User: The target is a winged helix-turn-helix transcriptional regulator from Haladaptatus.

Target sequence: MELLSRRYAMQLICVVGAIGPVRYNEIEDTFGDASSSTLSSRLEDLAEAGYLSREQYAEIPPRVEYKLTEKGEQLCHRLEPLLEWVEEHEEQ

Starting minibinder: SNDEAEKKLGIEFAIALTAVLVDLVDQLTDKDLEKIAELLEDMAKDVSPPFAQILRDFANFLRNVRGMSKKKLRKAFENYIKKLENQ

In silico complex, binder last:
Amino acid sequence: MELLSRRYAMQLICVVGAIGPVRYNEIEDTFGDASSSTLSSRLEDLAEAGYLSREQYAEIPPRVEYKLTEKGEQLCHRLEPLLEWVEEHEEQ
Amino acid sequence: SNDEAEKKLGIEFAIALTAVLVDLVDQLTDKDLEKIAELLEDMAKDVSPPFAQILRDFANFLRNVRGMSKKKLRKAFENYIKKLENQ
Repeated sequence: MELLSRRYAMQLICVVGAIGPVRYNEIEDTFGDASSSTLSSRLEDLAEAGYLSREQYAEIPPRVEYKLTEKGEQLCHRLEPLLEWVEEHEEQ
Repeated sequence: SNDEAEKKLGIEFAIALTAVLVDLVDQLTDKDLEKIAELLEDMAKDVSPPFAQILRDFANFLRNVRGMSKKKLRKAFENYIKKLENQ
């Protein structure tokens, strides 16, 4: 349980890359075990470091979307082999 | 880019991965530790310097703990997490 929540940091950028552009609520549904404050903090850190772009659209209610930058796509590409290794070992 | 955000992401990544390794410790071989270290060094080539340094330090740590018994390896991982949390 606790270890799964810590893995969200590794998986978050690749989930955005697979789905994106993606709304915060869609990310929250994917990571239902993580608190909204934890997810918001991770998204903010990734955006500040330049791995995500955040767009806000003036709708009612306002819509916020995230997508990978080119830098974020490169990081996601490097993470994929590591995540695959983890998933294979956890299934055994 | 923001060096503080890069450093924070690197530390949290290293904590998260080490926690997974604690969970898998009974299955890990020295070859697994070396493979993970190689992946971390490859990743370091494509990230900004603060993140890259954390990845290289992590890879060095994984290589330094090869040969440990599973009991010692688990403790080394747990101590590494504590070290990262204090940064």

All structures and outcomes here come from computational prediction, with nothing measured in an experiment.

What happens with E to Y at position 6, E to Q at 12 and L to W at 39 in the binder?

Reply: Predicted affinity decreases sharply, and the mutant cannot be placed reliably. In the parent, binder E6 and E12 form salt bridges with target K71 and R42, while L39 rests against target P81 and L82. Losing two charges or adding a bulky ring could each contribute.

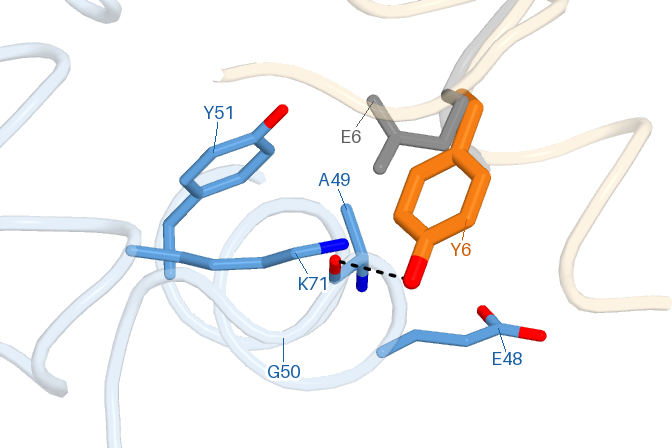
E to Y at position 6 near target A49, Y51 and K71, with the old side chain gray, the new orange and the target blue. These views use one predicted model apiece and draw its polar contacts as dashes; the text goes by what most predictions agree on, which may be fewer bonds.

User: What about E to R at position 6, L to F at 9, Q to V at 27 and M to R at 43?

Reply: These are predicted to weaken binding greatly, leaving no dependable pose. Binder R6 would face the like-charged target K71, and R43 would bring charge to target L75, R78 and L79. Binder L9, which lies against target D45, L46 and Y51, also grows. No single cause can be separated.

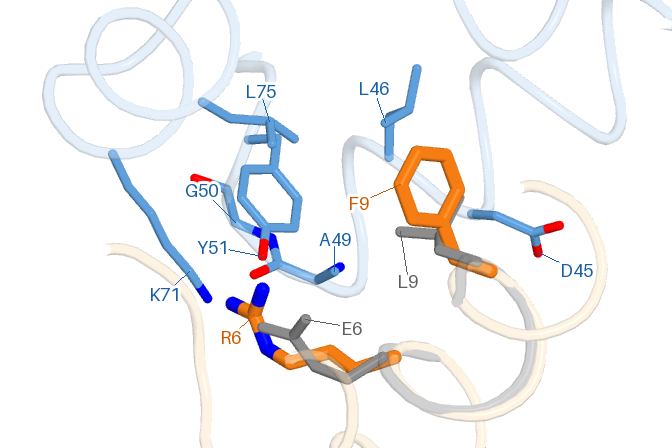
L to F at position 9 and E to R at 6, overlaid on the parent's pose near target L46, Y51 and K71.

User: And M to F at position 43 alone?

Reply: It is predicted to destabilize the complex, and the binder's placement becomes uncertain. The flexible methionine in helix 2 fits against target L75, R78 and L79, where a rigid ring may be too bulky.

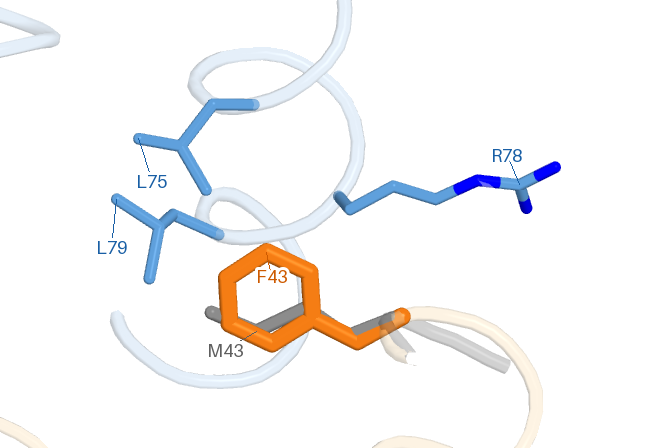
M to F at position 43 beside target L75, R78 and L79.

User: How does E to G at position 6 fare?

Reply: Predicted affinity decreases, with no clear pose. Glycine cannot keep the glutamate's salt bridge to target K71, hydrogen bond to Y51 or contact with A49, and it may also loosen binder helix 1.

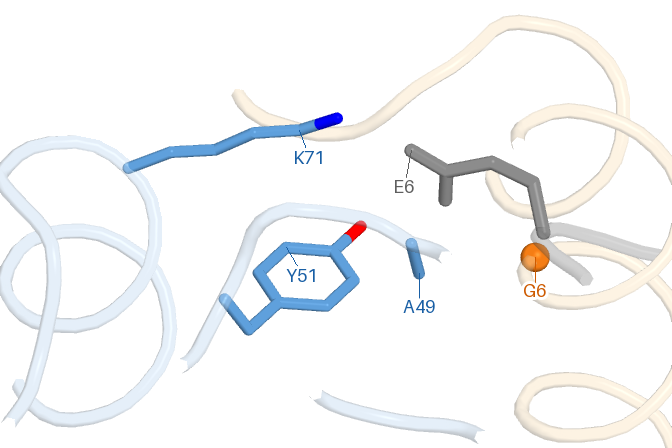
E to G at position 6 near target A49, Y51 and K71.

User: What about E to D at position 6 with Q to D at 27?

Reply: The pair is predicted to weaken binding, and the arrangement is unresolved. Aspartate keeps the charge but may be too short to reach target K71 and Y51. Binder Q27 only grazes target H89 and Q92, though its mutation could also matter.

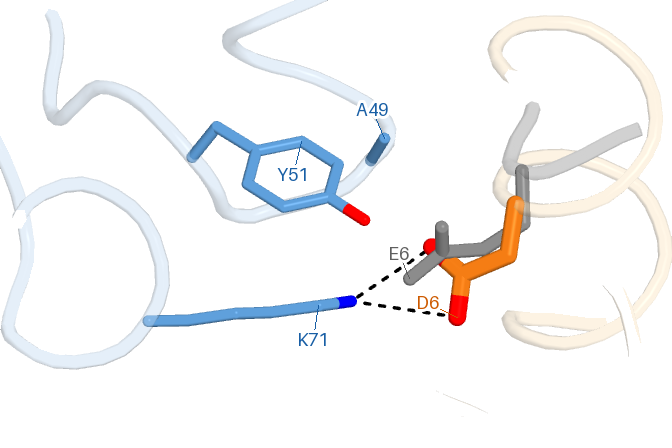
E to D at position 6 near target A49, Y51 and K71.

User: What does M to I at position 43 do?

Reply: Predicted affinity increases greatly, and this mutant becomes the parent. Isoleucine keeps target R78 and L79 but gives up L75, and binder F51 leaves target Y51. These lost contacts do not explain the gain, though a compact, branched side chain may fit better.

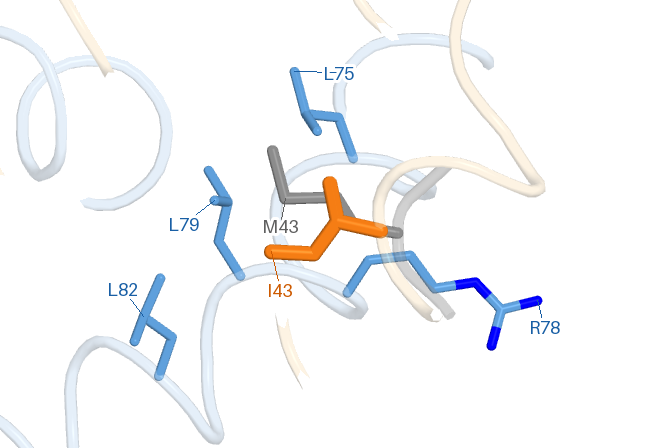
M to I at position 43 among target L75, R78, L79 and L82.

User: And F to M at position 13?

Reply: Predicted affinity is essentially unchanged, so the parent stays. The helix 1 ring touches target M10, L79 and L82, whereas methionine keeps only L79. Binder F51 gains target Y51 and L75, perhaps compensating.

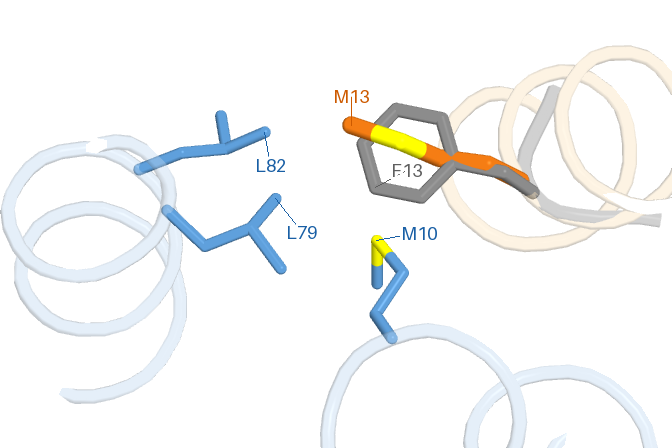
F to M at position 13 near target M10, L79 and L82.

User: How about L to E at position 17?

Reply: This is predicted to destabilize the complex severely. The leucine sits against target M10 and L82; glutamate retains only L82, and binder L21 loses target W85. Burying a charge in this greasy patch is probably costly.

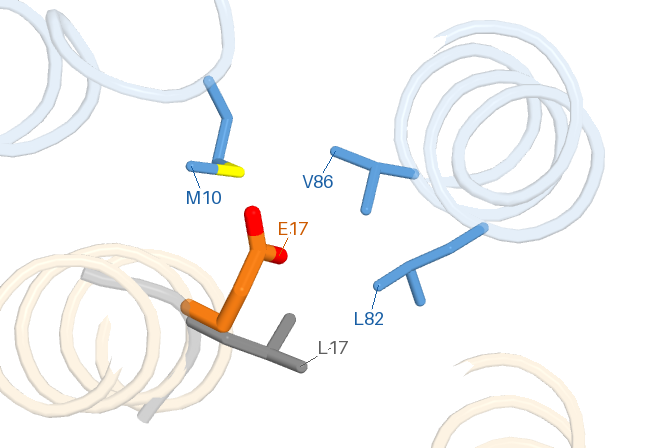
L to E at position 17 near target M10, L82 and V86.

User: What comes of N to I at position 2 with D to V at 46?

Reply: Together they are predicted to strengthen binding, giving a new parent. Binder V46 trades a salt bridge with target R78 for nonpolar contact with R78 and Q74. Binder I2 only skims target E48, which the asparagine lay against, but the backbone of binder S1 now hydrogen bonds to it. Either mutation could be responsible.

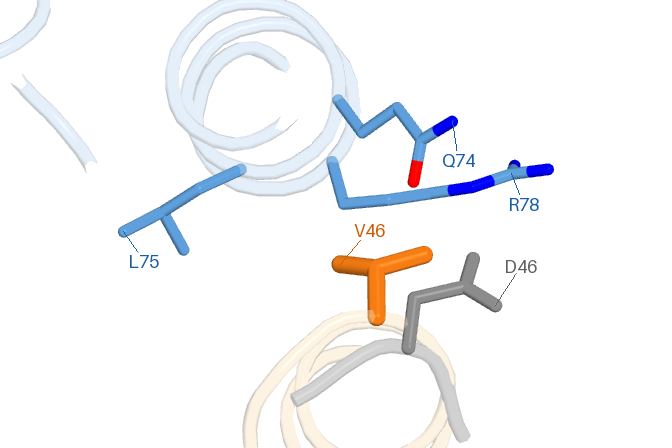
D to V at position 46 beside target Q74, L75 and R78.

User: Take A to E at position 5, L to E at 17, A to L at 19 and V to T at 20.

Reply: Predicted affinity decreases. Binder E5 approaches the like-charged target D45 and E48, and E17 again loses target M10. Binder L19 gains a firmer contact with target L3, and T20 hydrogen bonds to target R7, but these apparently cannot offset the added acids.

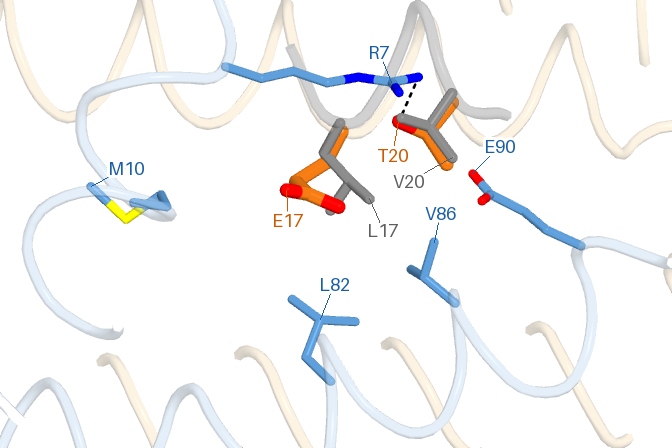
V to T at position 20 and L to E at 17 near target R7, M10, L82 and V86.

User: What about L to V at position 9, F to Y at 13, D to H at 32 and V to M at 47?

Reply: A large decrease in affinity is predicted. The shorter binder V9 loses target Y51, and Y13 exchanges target L82 for A9, bringing a hydroxyl into nonpolar surroundings. Binder H32 and M47 keep their positions' partners, so suspicion falls on 9 and 13, though neither is isolated.

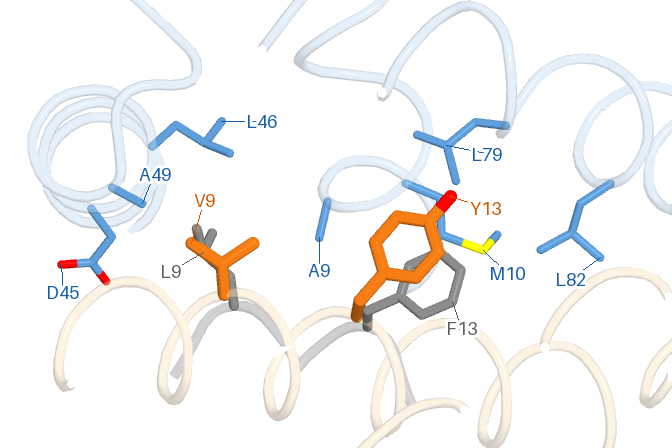
F to Y at position 13 and L to V at 9 near target A9, M10, L46 and L82.

User: And A to Y at position 5?

Reply: Predicted binding stays about level, and the parent is kept. Tyrosine adds target A49 to the alanine's contacts with D45 and E48, while binder S1 loses its hydrogen bond to E48. The site seems to tolerate bulk without rewarding it.

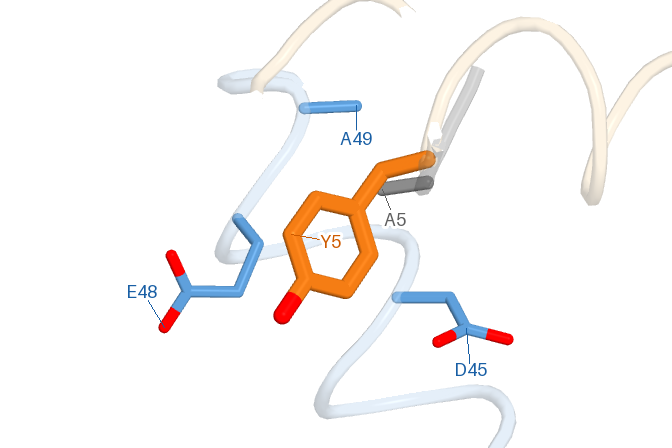
A to Y at position 5 beside target D45, E48 and A49.

User: How do K to R at position 8, I to L at 43 and V to Y at 47 fare?

Reply: They are predicted to weaken binding markedly, and no trustworthy pose emerges. Arginine keeps the charge that pairs with target D45. Leucine changes the shape presented to target R78 and L79, and tyrosine may crowd target Y51 and L75, but the cause is uncertain.

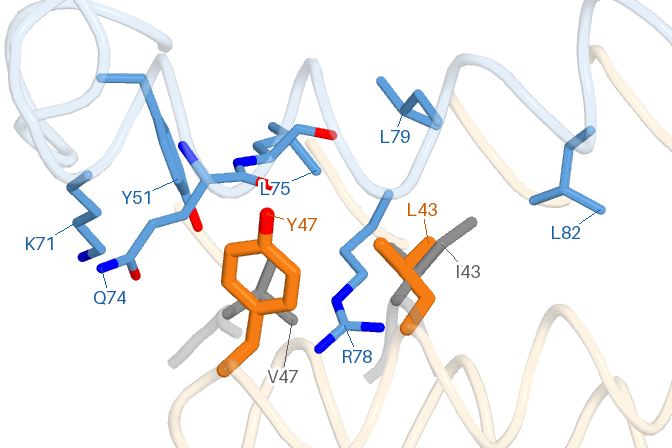
I to L at position 43 and V to Y at 47 near target Y51, L75, R78 and L79.

User: What about K to R at position 8, E to D at 12, F to M at 13 and S to G at 48?

Reply: This set is predicted to stabilize the complex and becomes the parent. Binder R8 bridges to target E48 as well as D45, and D12 keeps the salt bridge with target R42. Binder M13 holds target M10 and L79 but loses L82. In the binder's loop, G48 replaces a hydrogen bond to target K71 with a backbone one to Y51. The methionine was neutral alone in an earlier parent, so the gain may lie elsewhere.

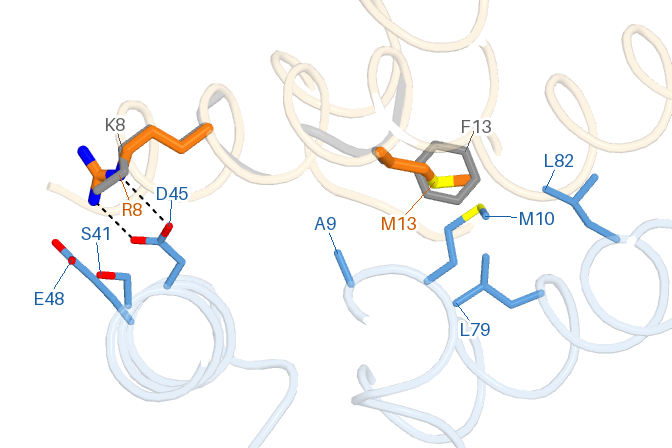
F to M at position 13 and K to R at 8 near target M10, D45, E48 and L79.

User: And I to L at position 11, V to I at 20 and D to G at 23?

Reply: Predicted affinity increases, and all three carry forward. Binder I20 reaches target E90 in addition to R7 and V86, while binder D12 gains a salt bridge with target R6. Positions 11 and 23 make no lasting target contact, but could act indirectly.

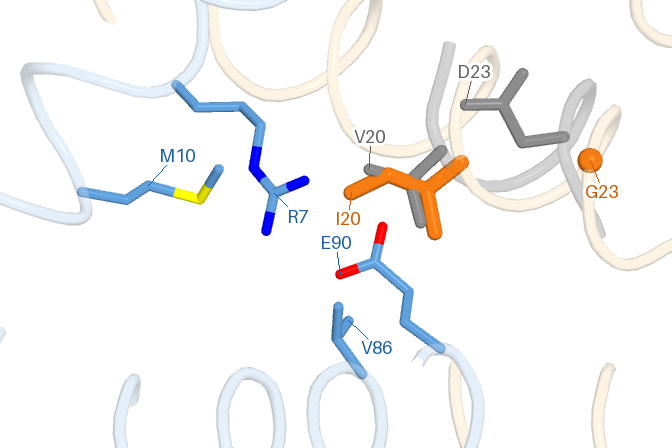
V to I at position 20 and D to G at 23 near target R7, V86 and E90.

User: What does L to N at position 9 do?

Reply: It is predicted to weaken binding. Asparagine keeps target D45 but loses L46 and Y51, and binder D12 loses its bridge to target R6. A small polar side chain probably covers this patch poorly.

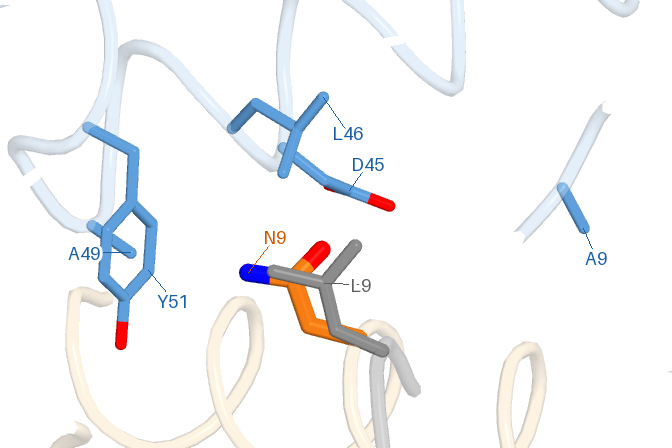
L to N at position 9 near target D45, L46 and Y51.

User: How about L to V at position 21, D to S at 32, L to R at 40 and F to N at 51?

Reply: Predicted affinity decreases steeply, with no settled pose. Binder L21 and D32, both against target W85, shrink, and binder F51 loses the ring that meets target Y51. Binder R40 adds charge near target L82. Any of these could contribute.

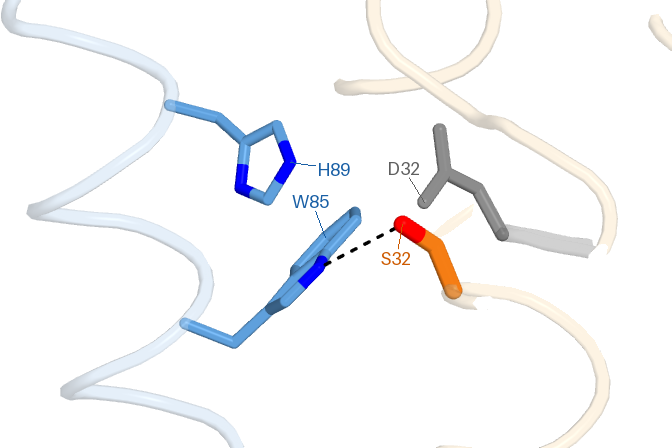
D to S at position 32 near target W85 and H89.

User: And D to A at position 12, L to I at 39 and L to R at 40?

Reply: These are predicted to destabilize the complex substantially, so the parent stays. Binder A12 cannot form the salt bridges to target R6 and R42. Binder I39 keeps target P81 and L82, while R40 now presses on the nonpolar L82. The lost bridges and the new charge are both plausible causes.

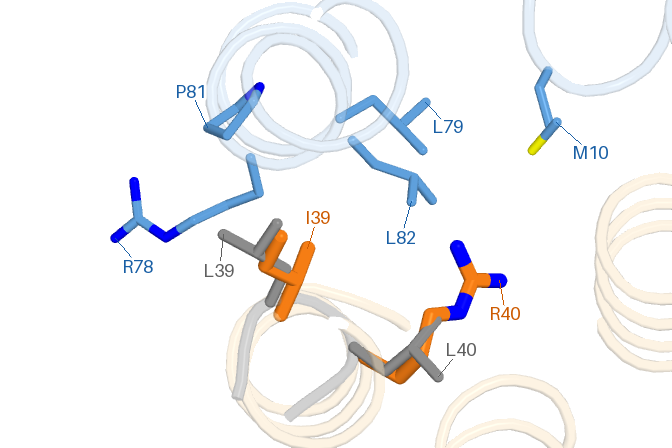
L to I at position 39 and L to R at 40 near target P81 and L82.

User: Which design comes out best overall, and what does this target want?

Reply: The best is the parent formed by the mutations at 11, 20 and 23. It is predicted to bind far more strongly than the start, with a confidently modelled interface.

Its sequence: SIDEAEKRLGLDMAIALTAILVGLVDQLTDKDLEKIAELLEDIAKVVGPPFAQILRDFANFLRNVRGMSKKKLRKAFENYIKKLENQ

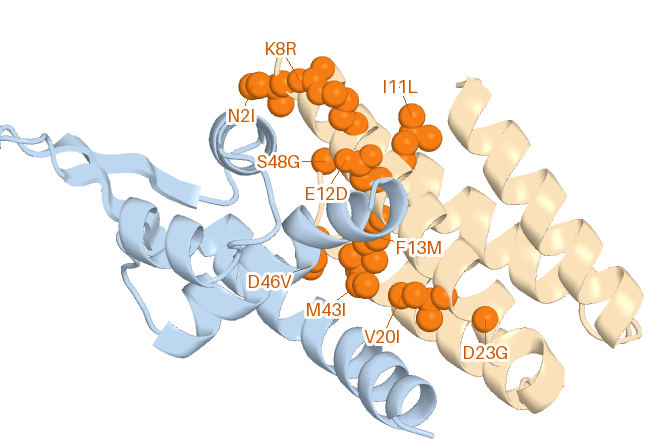
The final complex, with the target pale blue, the binder pale orange and side chains that differ from the start as orange spheres.

The predictions favor a nonpolar core: leucine at binder 9 against target L46 and Y51, methionine or phenylalanine at 13 against M10 and L79, and leucine at 17 against L82. Isoleucine at binder 43, against target R78 and L79, gives the clearest single gain. Binder L21, L24, L28 and I36 cover target W85, while I20 and V46 arrive in favorable combinations.

Around that core, they favor complementary charges: glutamate at binder 6 for target K71 and Y51, a basic residue at 8 for D45, and an acid at 12 for R6 and R42.

They disfavor glycine at 6, asparagine at 9, glutamate at 17 and phenylalanine at 43. Arginine at 40 or 43 and an acid at 5 also look risky, though that evidence comes only from combined mutations.